Biochemist: The target is the Mu-like prophage protein gp36 from Cardiobacteriaceae.

Target sequence: MNYCTARDLIAHANRASLITQLAGNDYGALPAPAATLDYFETGNAAPGYEDTLAALKARTEQAITLASGDIDGYLALLPGLQLPPQTLHAACMDMALFRLCERLEEESVIKQLNDSRHAYFNRLITGRAAVKNNPGYGSAQTTAPAAVFTDEQLRGY

Starting minibinder: GFYDFDAKDYFKKVDAIEDKLEDLAKDKNKKSAEFKKNADKLEVQADKLFDDFDDYYLANPDDFDDEDDLDKIFKNQDRILDLFVKLIL

Folding the sequences together gives this model.
């Protein structure tokens, strides 16, 4: 299941002024951001940009598929939990943006936001394990994370 | 930039959501449909606030040279997430 759309993701990238940076050396230049967004909205490619836009759309769809696969992997460890669709959509938007922009994200905001979304799901998994070990659930539970130990949950700001 | 981030307004809204989550966490009937509806509503409100921050931060990474505001934002997000973990178990 995909938790966001290519249209939403490219709009997300546009709000961050990232569209012009999404052109790859192998794909040639993209048209202006407005024409790129129009392609994702309508399927109409600006003349001369048909291959570049199709390649970007394929990259965008692959990023969404991979991010959604990560979310599915987390949710498989949380059976019976029903998160709001908006929560899953927002997580997918940041996680897919990271996959779409991997060459741009060395110590970047994109990577930091992606890591925060992964940390969210790992917190749910750890909290689920804490409840199973203490059916009365309260502040008395101090059990370590139940799943594979993850360092991204050590944000002690 | 085109959109300005108002940190004081952000923290005011986060604090209001946190207060409501703490009150909801004291509800005895955590299996009810009304509890779930209220928890989901607060999570959607928090998600929108976090998304507005994400959009602004992505567009304006240099606006956060004062690390104190970033630290406060991430600490508040962590507290909100911890409350949601307690509510949805």
């Amino acid at each position: 299941m995909n938790y966001c759309t290519a249209r939403d993701l490219i709009a997300h990238a546009n709000r961050a002024s990232l569209i012009t940076q999404l052109a790859g050396n192998d794909y040639g230049a993209l048209p202006a951001p407005a024409a790129t967004l129009d392609y994702f909205e309508t399927g109409n490619a600006a003349p001369g940009y048909e291959d570049t836009l199709a390649a970007l759309k394929a990259r965008t769809e692959q990023a969404i598929t991979l991010a959604s696969g990560d979310i599915d992997g987390y949710l498989a460890l949380l059976p019976g939990l029903q998160l709001p669709p908006q929560t899953l959509h927002a997580a997918c938007m940041d996680m897919a943006l990271f996959r779409l922009c991997e060459r741009l994200e060395e110590e970047s905001v994109i990577k930091q936001l992606n890591d925060s979304r992964h940390a969210y799901f790992n917190r749910l998994i750890t909290g689920r394990a804490a409840v199973k070990n203490n059916p009365g659930y309260g502040s008395a539970q101090t059990t370590a994370p139940a799943a594979v130990f993850t360092d991204e949950q050590l944000r002690g700001y | 930039g085109f959109y300005d981030f108002d940190a004081k307004d952000y923290f005011k809204k986060v604090d209001a959501i946190e207060d409501k989550l703490e009150d909801l966490a004291k509800d005895k009937n955590k299996k009810s449909a009304e509890f779930k509806k209220n928890a989901d509503k607060l999570e959607v409100q928090a998600d929108k606030l976090f998304d507005d921050f994400d959009d602004y931060y992505l567009a304006n990474p240099d606006d956060f040279d004062d690390e104190d505001d970033l630290d406060k934002i991430f600490k508040n997000q962590d507290r909100i997430l911890d409350l949601f973990v307690k509510l949805i178990l």

Structural biologist: The structures and outcomes here are computed, so they are plausible predictions, unconfirmed by experiment.

Biochemist: Trial 1 mutates the binder's lysine 48 to asparagine, in helix 2, and glutamine 77 to arginine, in helix 3. What happens?

Structural biologist: Neither original residue holds a steady target contact, and predicted binding is essentially unchanged. Arg77 hydrogen-bonds to target Ser116 but sits near target Arg117, so repulsion may offset the gain. The starting design remains the running best.

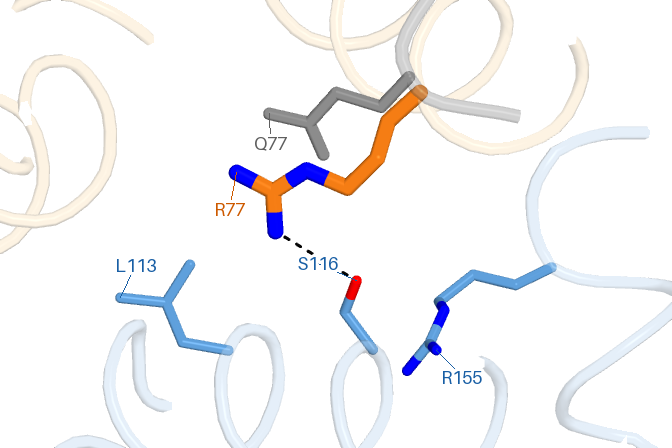
Glutamine 77 to arginine near target Ser116, with the old side chain gray, the new one orange and target residues blue. The close-ups each come from a single predicted structure, whose polar contacts are dashed; the description keeps to bonds found in a majority of the models.

Biochemist: How about aspartate 40 to phenylalanine, leucine 58 to lysine and aspartate 78 to glutamate in trial 2?

Structural biologist: Asp40 has no stable partner. Leu58, in helix 2, rests on target Leu97, Val109, Ile110 and Leu113, while Asp78, in helix 3, salt-bridges target Arg123. Predicted binding is reduced, and no reliable pose emerges. Putting a charge on that hydrophobic patch is a plausible cause, though the mutations cannot be separated.

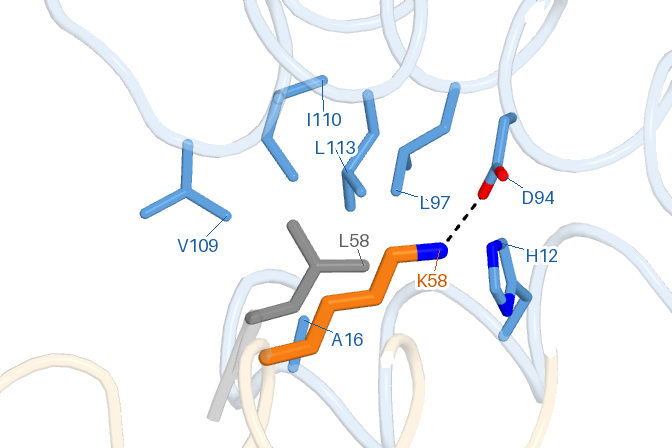
Leucine 58 to lysine among target Leu97, Val109, Ile110 and Leu113.

Biochemist: Trial 3 combines glutamate 43 to glutamine, lysine 48 to asparagine and leucine 89 to serine.

Structural biologist: Glu43, in helix 2, touches target Pro84 and hydrogen-bonds to target Tyr120. Lys48 is unengaged, and the terminal Leu89 lies against target Gly127 and Val131. Predicted binding is improved, making this the running best. Gln43 and Asn48 only graze the target, and Ser89 stays on target Val131. The binder shifts, bringing its Leu58, Leu81 and Val85 against target Ala16, Arg123 and Gly127, respectively. That repacking may explain the gain.

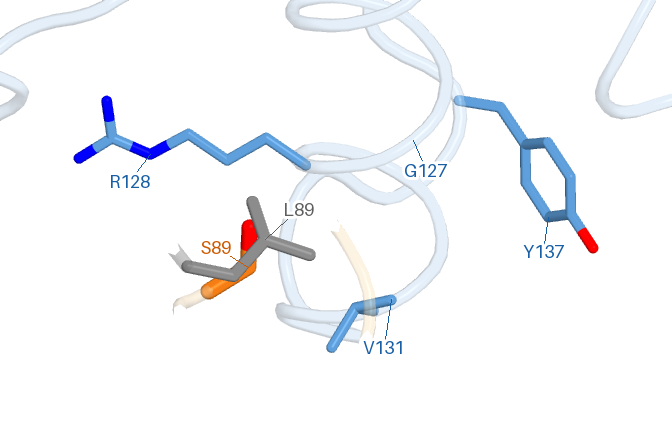
Leucine 89 to serine near target Gly127 and Val131.

Biochemist: What follows in trial 4 from leucine 70 to phenylalanine, valine 85 to glutamate and serine 89 to phenylalanine?

Structural biologist: In helix 3, Leu70 brushes target Gln112 and Val85 nestles against target Leu124 and Gly127; Ser89 meets target Val131. Predicted binding is greatly reduced, with the binder's placement uncertain. Glutamate may suit that nonpolar spot poorly, or the rings may crowd the interface.

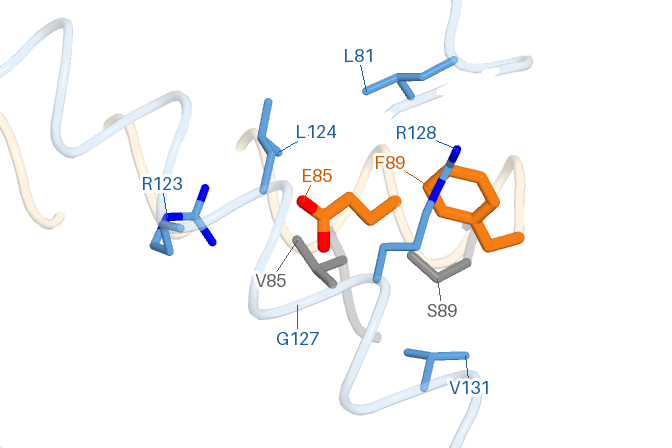
Valine 85 to glutamate and serine 89 to phenylalanine near target Leu124, Gly127 and Val131.

Biochemist: And trial 5, aspartate 55 to serine with valine 85 to proline?

Structural biologist: Asp55, in helix 2, skims target His12 and Arg15, and Val85 covers target Leu124 and Gly127. The pair reduces predicted binding. In a shifted pose, Ser55 finds no steady partner and Pro85 keeps only target Gly127. Proline lacks a backbone amide hydrogen, so it may also distort helix 3.

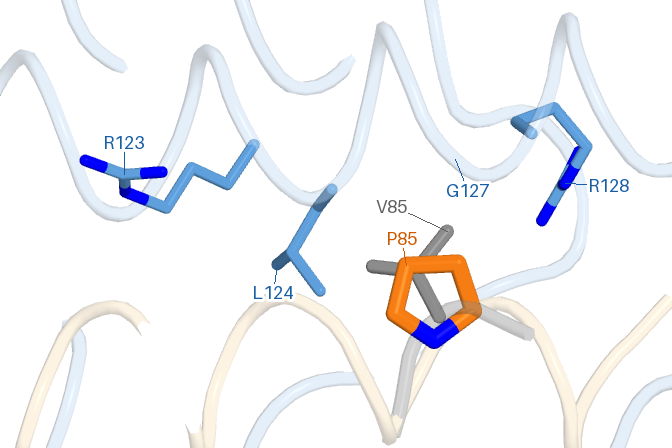
Valine 85 to proline near target Leu124 and Gly127, with the old binder overlaid on the new pose.

Biochemist: Trial 6 changes aspartate 51 to glutamine and serine 89 to asparagine.

Structural biologist: Asp51, in helix 2, forms a salt bridge with target Arg117, and Ser89 touches target Val131. Here predicted binding is reduced, and the pose is too uncertain to read. Glutamine cannot form that bridge, but either mutation could be responsible.

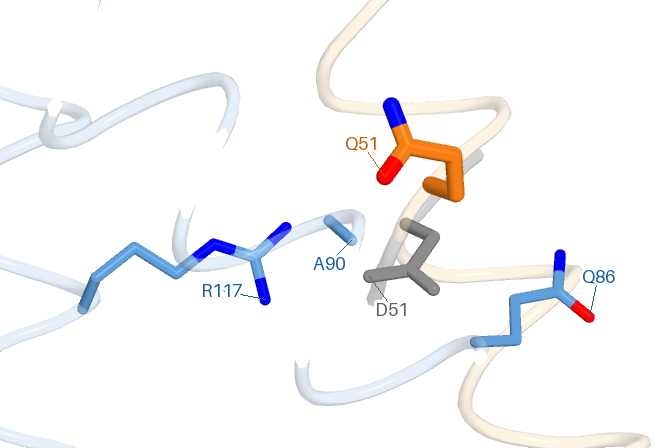
Aspartate 51 to glutamine near target Arg117.

Biochemist: What about aspartate 51 to serine and leucine 58 to phenylalanine, in trial 7?

Structural biologist: Asp51 pairs with target Arg117, and Leu58 now sits on target His12, Ala16, Leu97 and Leu113. Predicted binding is about the same, so neither mutation is kept. Ser51 loses the bridge, while Phe58 extends to target Val109 and Ile110. The binder shifts, trading other contacts, including its Tyr57 hydrogen bond to target Gln112. Broader packing may compensate; the bridge appears dispensable in this combination.

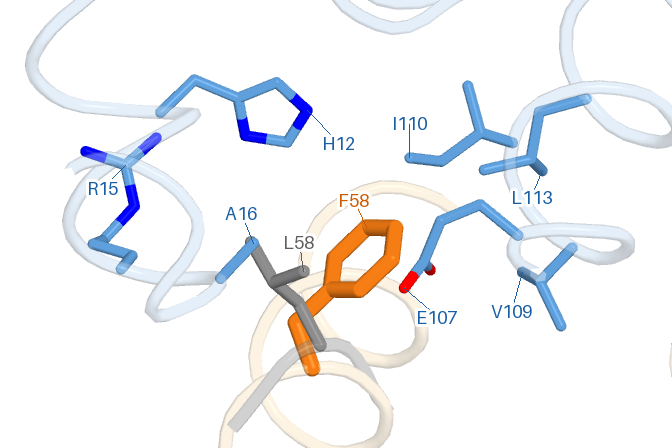
Leucine 58 to phenylalanine near target His12, Ala16, Ile110 and Leu113, with the old binder overlaid on the new pose.

Biochemist: Trial 8 brings tyrosine 57 to tryptophan and phenylalanine 74 to tyrosine.

Structural biologist: Tyr57, in helix 2, lies on target Val109 and Leu113 and hydrogen-bonds to target Gln112. Phe74, in helix 3, grazes target Ser116. The mutations leave predicted binding roughly unchanged and are dropped. Trp57 keeps those partners without the hydrogen bond, and Tyr74 leans on target Ser116 and Tyr157. Both sites seem to tolerate another aromatic ring.

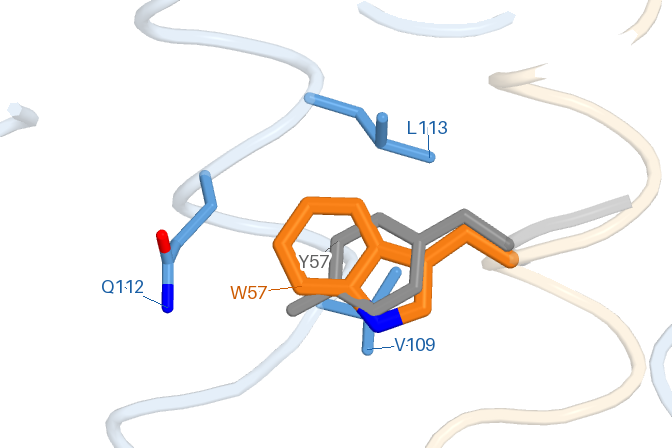
Tyrosine 57 to tryptophan beside target Val109, Gln112 and Leu113.

Biochemist: In trial 9, what comes of glutamine 43 to asparagine, tyrosine 57 to phenylalanine and glutamine 77 to leucine?

Structural biologist: Gln43 lightly touches target Leu83 and Tyr120, Tyr57 packs and bonds as before, and Gln77 brushes target Ser116. Predicted binding is sharply reduced, with no dependable pose. Phenylalanine lacks the hydroxyl that bonds to target Gln112, but that bond has vanished before without net cost, so the cause is unclear.

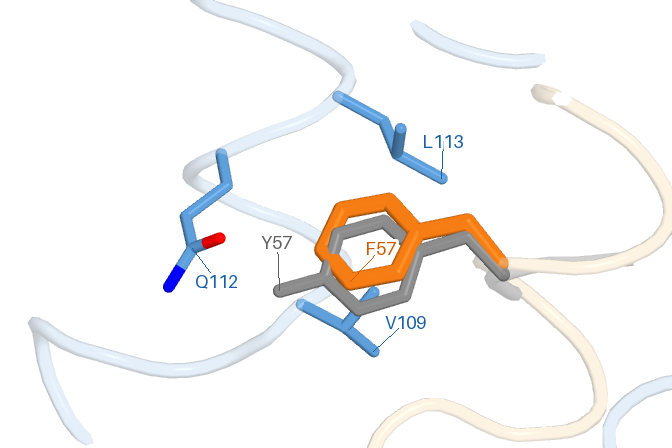
Tyrosine 57 to phenylalanine near target Gln112, with the variant overlaid on the earlier design's pose.

Biochemist: Trial 10 pairs leucine 70 to glutamine with valine 85 to phenylalanine.

Structural biologist: Leu70 just reaches target Gln112, and Val85 fits against target Leu124 and Gly127. Again predicted binding is greatly reduced and the pose unresolved. The ring may be too bulky so near the target's backbone, although losing Leu70 could also destabilize the binder.

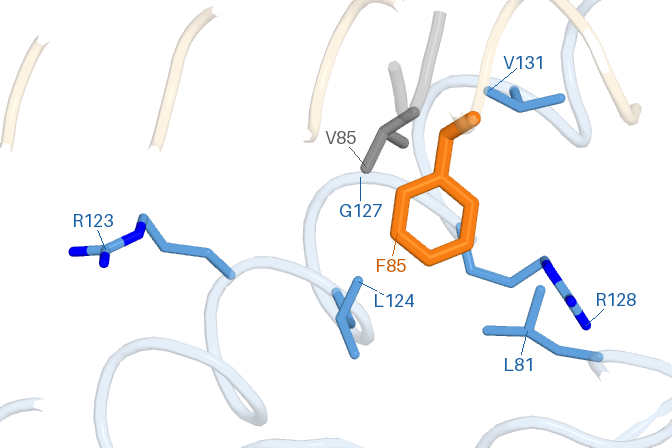
Valine 85 to phenylalanine near target Leu124 and Gly127.

Biochemist: How does trial 11 fare, with aspartate 54 to tyrosine and glutamine 77 to arginine?

Structural biologist: Asp54, in helix 2, touches target Leu113 and salt-bridges target Arg117, but lies near the like-charged target Asp94. Gln77 skims target Ser116. Predicted binding is greatly improved, and this becomes the running best. With the pose shifted, Tyr54 lies against target Leu113 and Arg117 and hydrogen-bonds to target Ser116, whose side chain and backbone also bond to the binder's Arg77. The binder's Asp47 settles onto target Tyr120, though its Asp55 approaches target Asp94. Arg77 brought no gain in trial 1's combination, so the tyrosine probably matters, replacing a repelled charge with packing, but the two may cooperate.

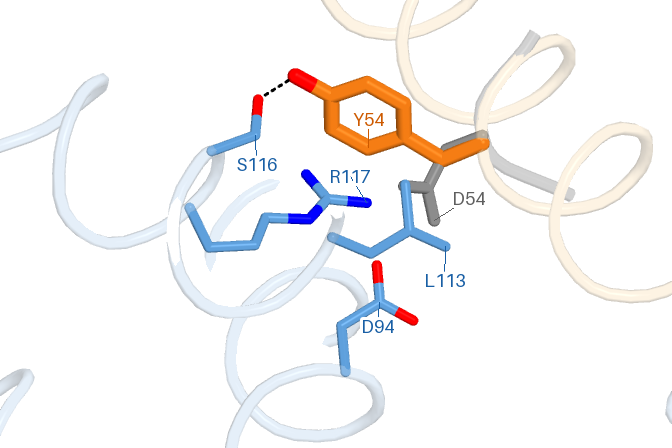
Aspartate 54 to tyrosine among target Asp94, Leu113, Ser116 and Arg117.

Biochemist: Trial 12 alters helix 3: phenylalanine 74 to glutamine, leucine 81 to alanine and leucine 87 to isoleucine.

Structural biologist: Phe74 grazes target Ser116, the binder's Leu81 spans target Tyr120 and Arg123, and Leu87 has no steady contact. The result is a large reduction in predicted binding. Gln74 makes only glancing contact, and Ala81 retains just target Tyr120. The pose shifts, separating binder Asp47 from target Tyr120 and binder Tyr54 from target Arg117. Alanine may leave a gap that loosens the interface.

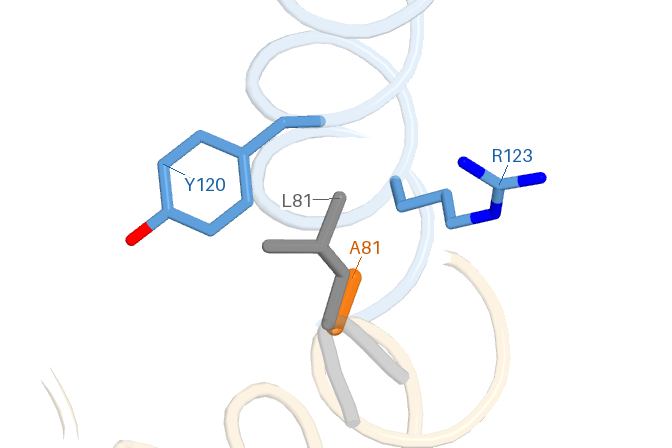
Leucine 81 to alanine near target Tyr120 and Arg123, with the old binder overlaid on the new pose.

Biochemist: What do asparagine 38 to lysine and valine 44 to isoleucine do in trial 13?

Structural biologist: Both are in helix 2, where Asn38 has no lasting target contact and Val44 touches target Pro84. Predicted binding is improved, giving a new running best. The pose shifts, but Lys38 stays unengaged and Ile44 keeps the same partner, so the contacts offer little explanation. Isoleucine may simply cover the proline better.

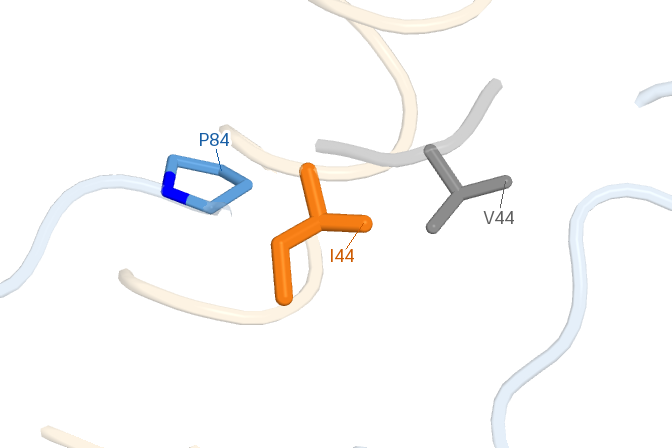
Valine 44 to isoleucine beside target Pro84.

Biochemist: Trial 14 takes isoleucine 17 to leucine, glutamine 45 to glutamate and aspartate 51 to glutamate.

Structural biologist: Ile17, in helix 1, and Gln45, in helix 2, do not engage the target; Asp51 pairs with target Arg117. Predicted binding is much reduced. Glu51 keeps the bridge, yet the binder moves, its Ile44 leaving target Pro84 and its Asp47 losing packing on target Thr87 and a hydrogen bond to target Tyr120. The longer acid may displace helix 2, or the other mutations may act indirectly.

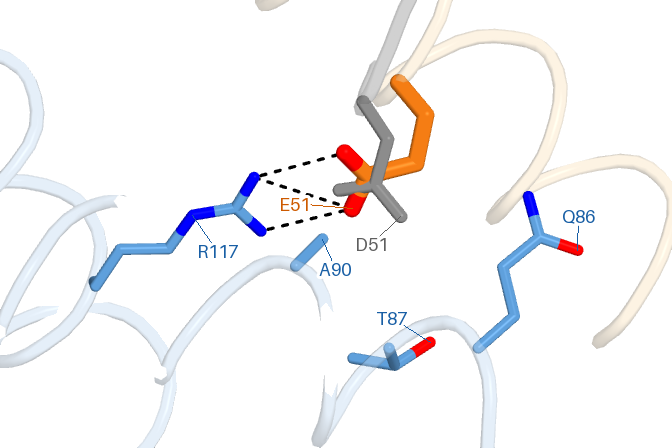
Aspartate 51 to glutamate near target Thr87 and Arg117.

Biochemist: And aspartate 78 to lysine with valine 85 to alanine, in trial 15?

Structural biologist: Asp78 salt-bridges target Arg123, and Val85 contacts target Leu124, Gly127 and Arg128. Together the mutations reduce predicted binding. The binder docks differently, with Lys78 grazing target Ser116 and Ala85 on target Tyr120, Arg123 and Leu124. Reversing the charge facing that arginine is a likely cost.

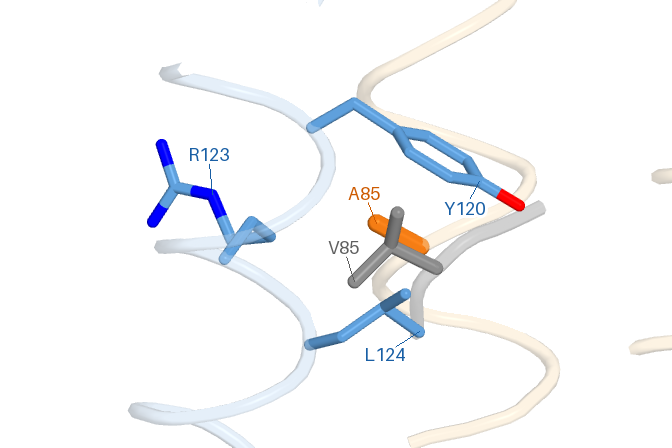
Valine 85 to alanine near target Tyr120, Arg123 and Leu124, with the old binder overlaid on the new pose.

Biochemist: Trial 16 couples valine 85 to alanine with lysine 86 to aspartate.

Structural biologist: Val85 has the same starting partners, and neighboring Lys86 brushes target Val131. Predicted binding is effectively unchanged, so the running best stands. The pose again differs, with Ala85 placed as in trial 15 and Asp86 salt-bridging target Arg123. Alanine thus seems tolerable when acids face that arginine.

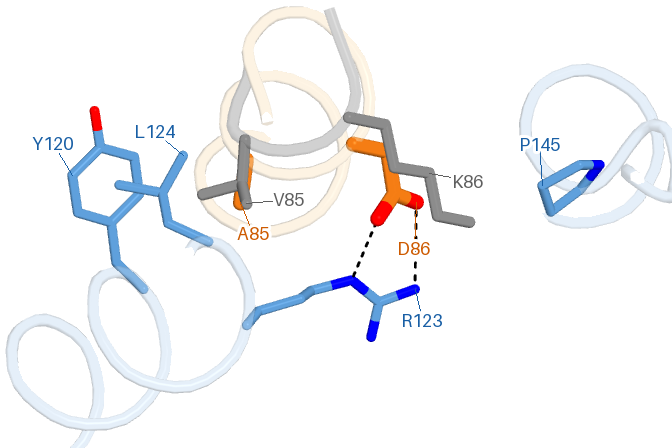
Valine 85 to alanine and lysine 86 to aspartate near target Arg123 and Leu124, with the old binder overlaid on the new pose.

Biochemist: What happens in trial 17, with tyrosine 54 to phenylalanine and aspartate 82 to glutamate?

Structural biologist: Tyr54 rests on target Leu113 and Arg117 and bonds to target Ser116; Asp82, in helix 3, salt-bridges target Arg123. Predicted binding is strongly reduced. Phe54 slides onto target Val109 and Leu113, Glu82 scarcely meets the arginine, and binder Asp47 and Tyr57 lose their hydrogen bonds. The hydroxyl and the shorter acid may both help fix the pose.

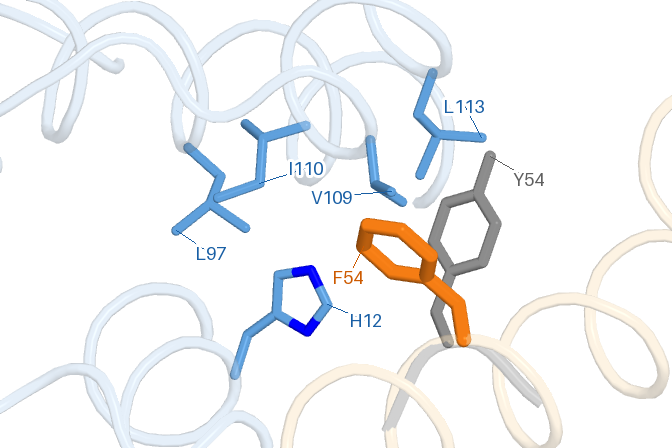
Tyrosine 54 to phenylalanine near target Val109 and Leu113, with the old binder overlaid on the new pose.

Biochemist: Which design comes out best overall?

Structural biologist: The one from trial 13, which also carries the mutations of trials 3 and 11. Its predicted binding is greatly improved over the start, and its interface is modelled with confidence.

Final sequence: GFYDFDAKDYFKKVDAIEDKLEDLAKDKNKKSAEFKKKADKLQIQADNLFDDFYDYYLANPDDFDDEDDLDKIFKNRDRILDLFVKLIS

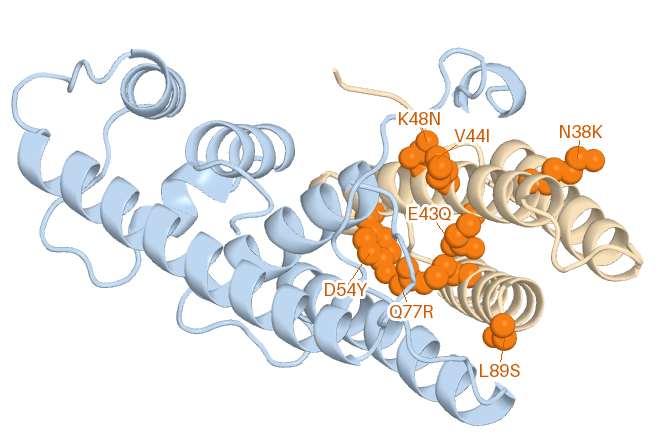
The final complex, with the target pale blue, the binder pale orange and side chains that differ from the start as orange spheres.

Biochemist: So what does this target want from a binder?

Structural biologist: Along binder helix 2, the predictions favor tyrosine at 54, for packing and a hydrogen bond to target Ser116, with an aromatic at 57 and leucine or phenylalanine at 58 over the patch around target Leu113. Ile44 covers target Pro84, Asp47 bonds to target Thr87 and Tyr120, and Asp51 pairs with target Arg117.

Along binder helix 3, they favor arginine at 77 toward target Ser116, aspartates at 78 and 82 toward target Arg123, leucine at 81 on target Tyr120, and a compact nonpolar residue at 85 against target Leu124.

They argue against lysine at binder positions 58 or 78, alanine at 81, glutamate, proline or phenylalanine at 85, and lengthening the interface aspartates. Each of those comes combined with other mutations, so the individual warnings remain inferences.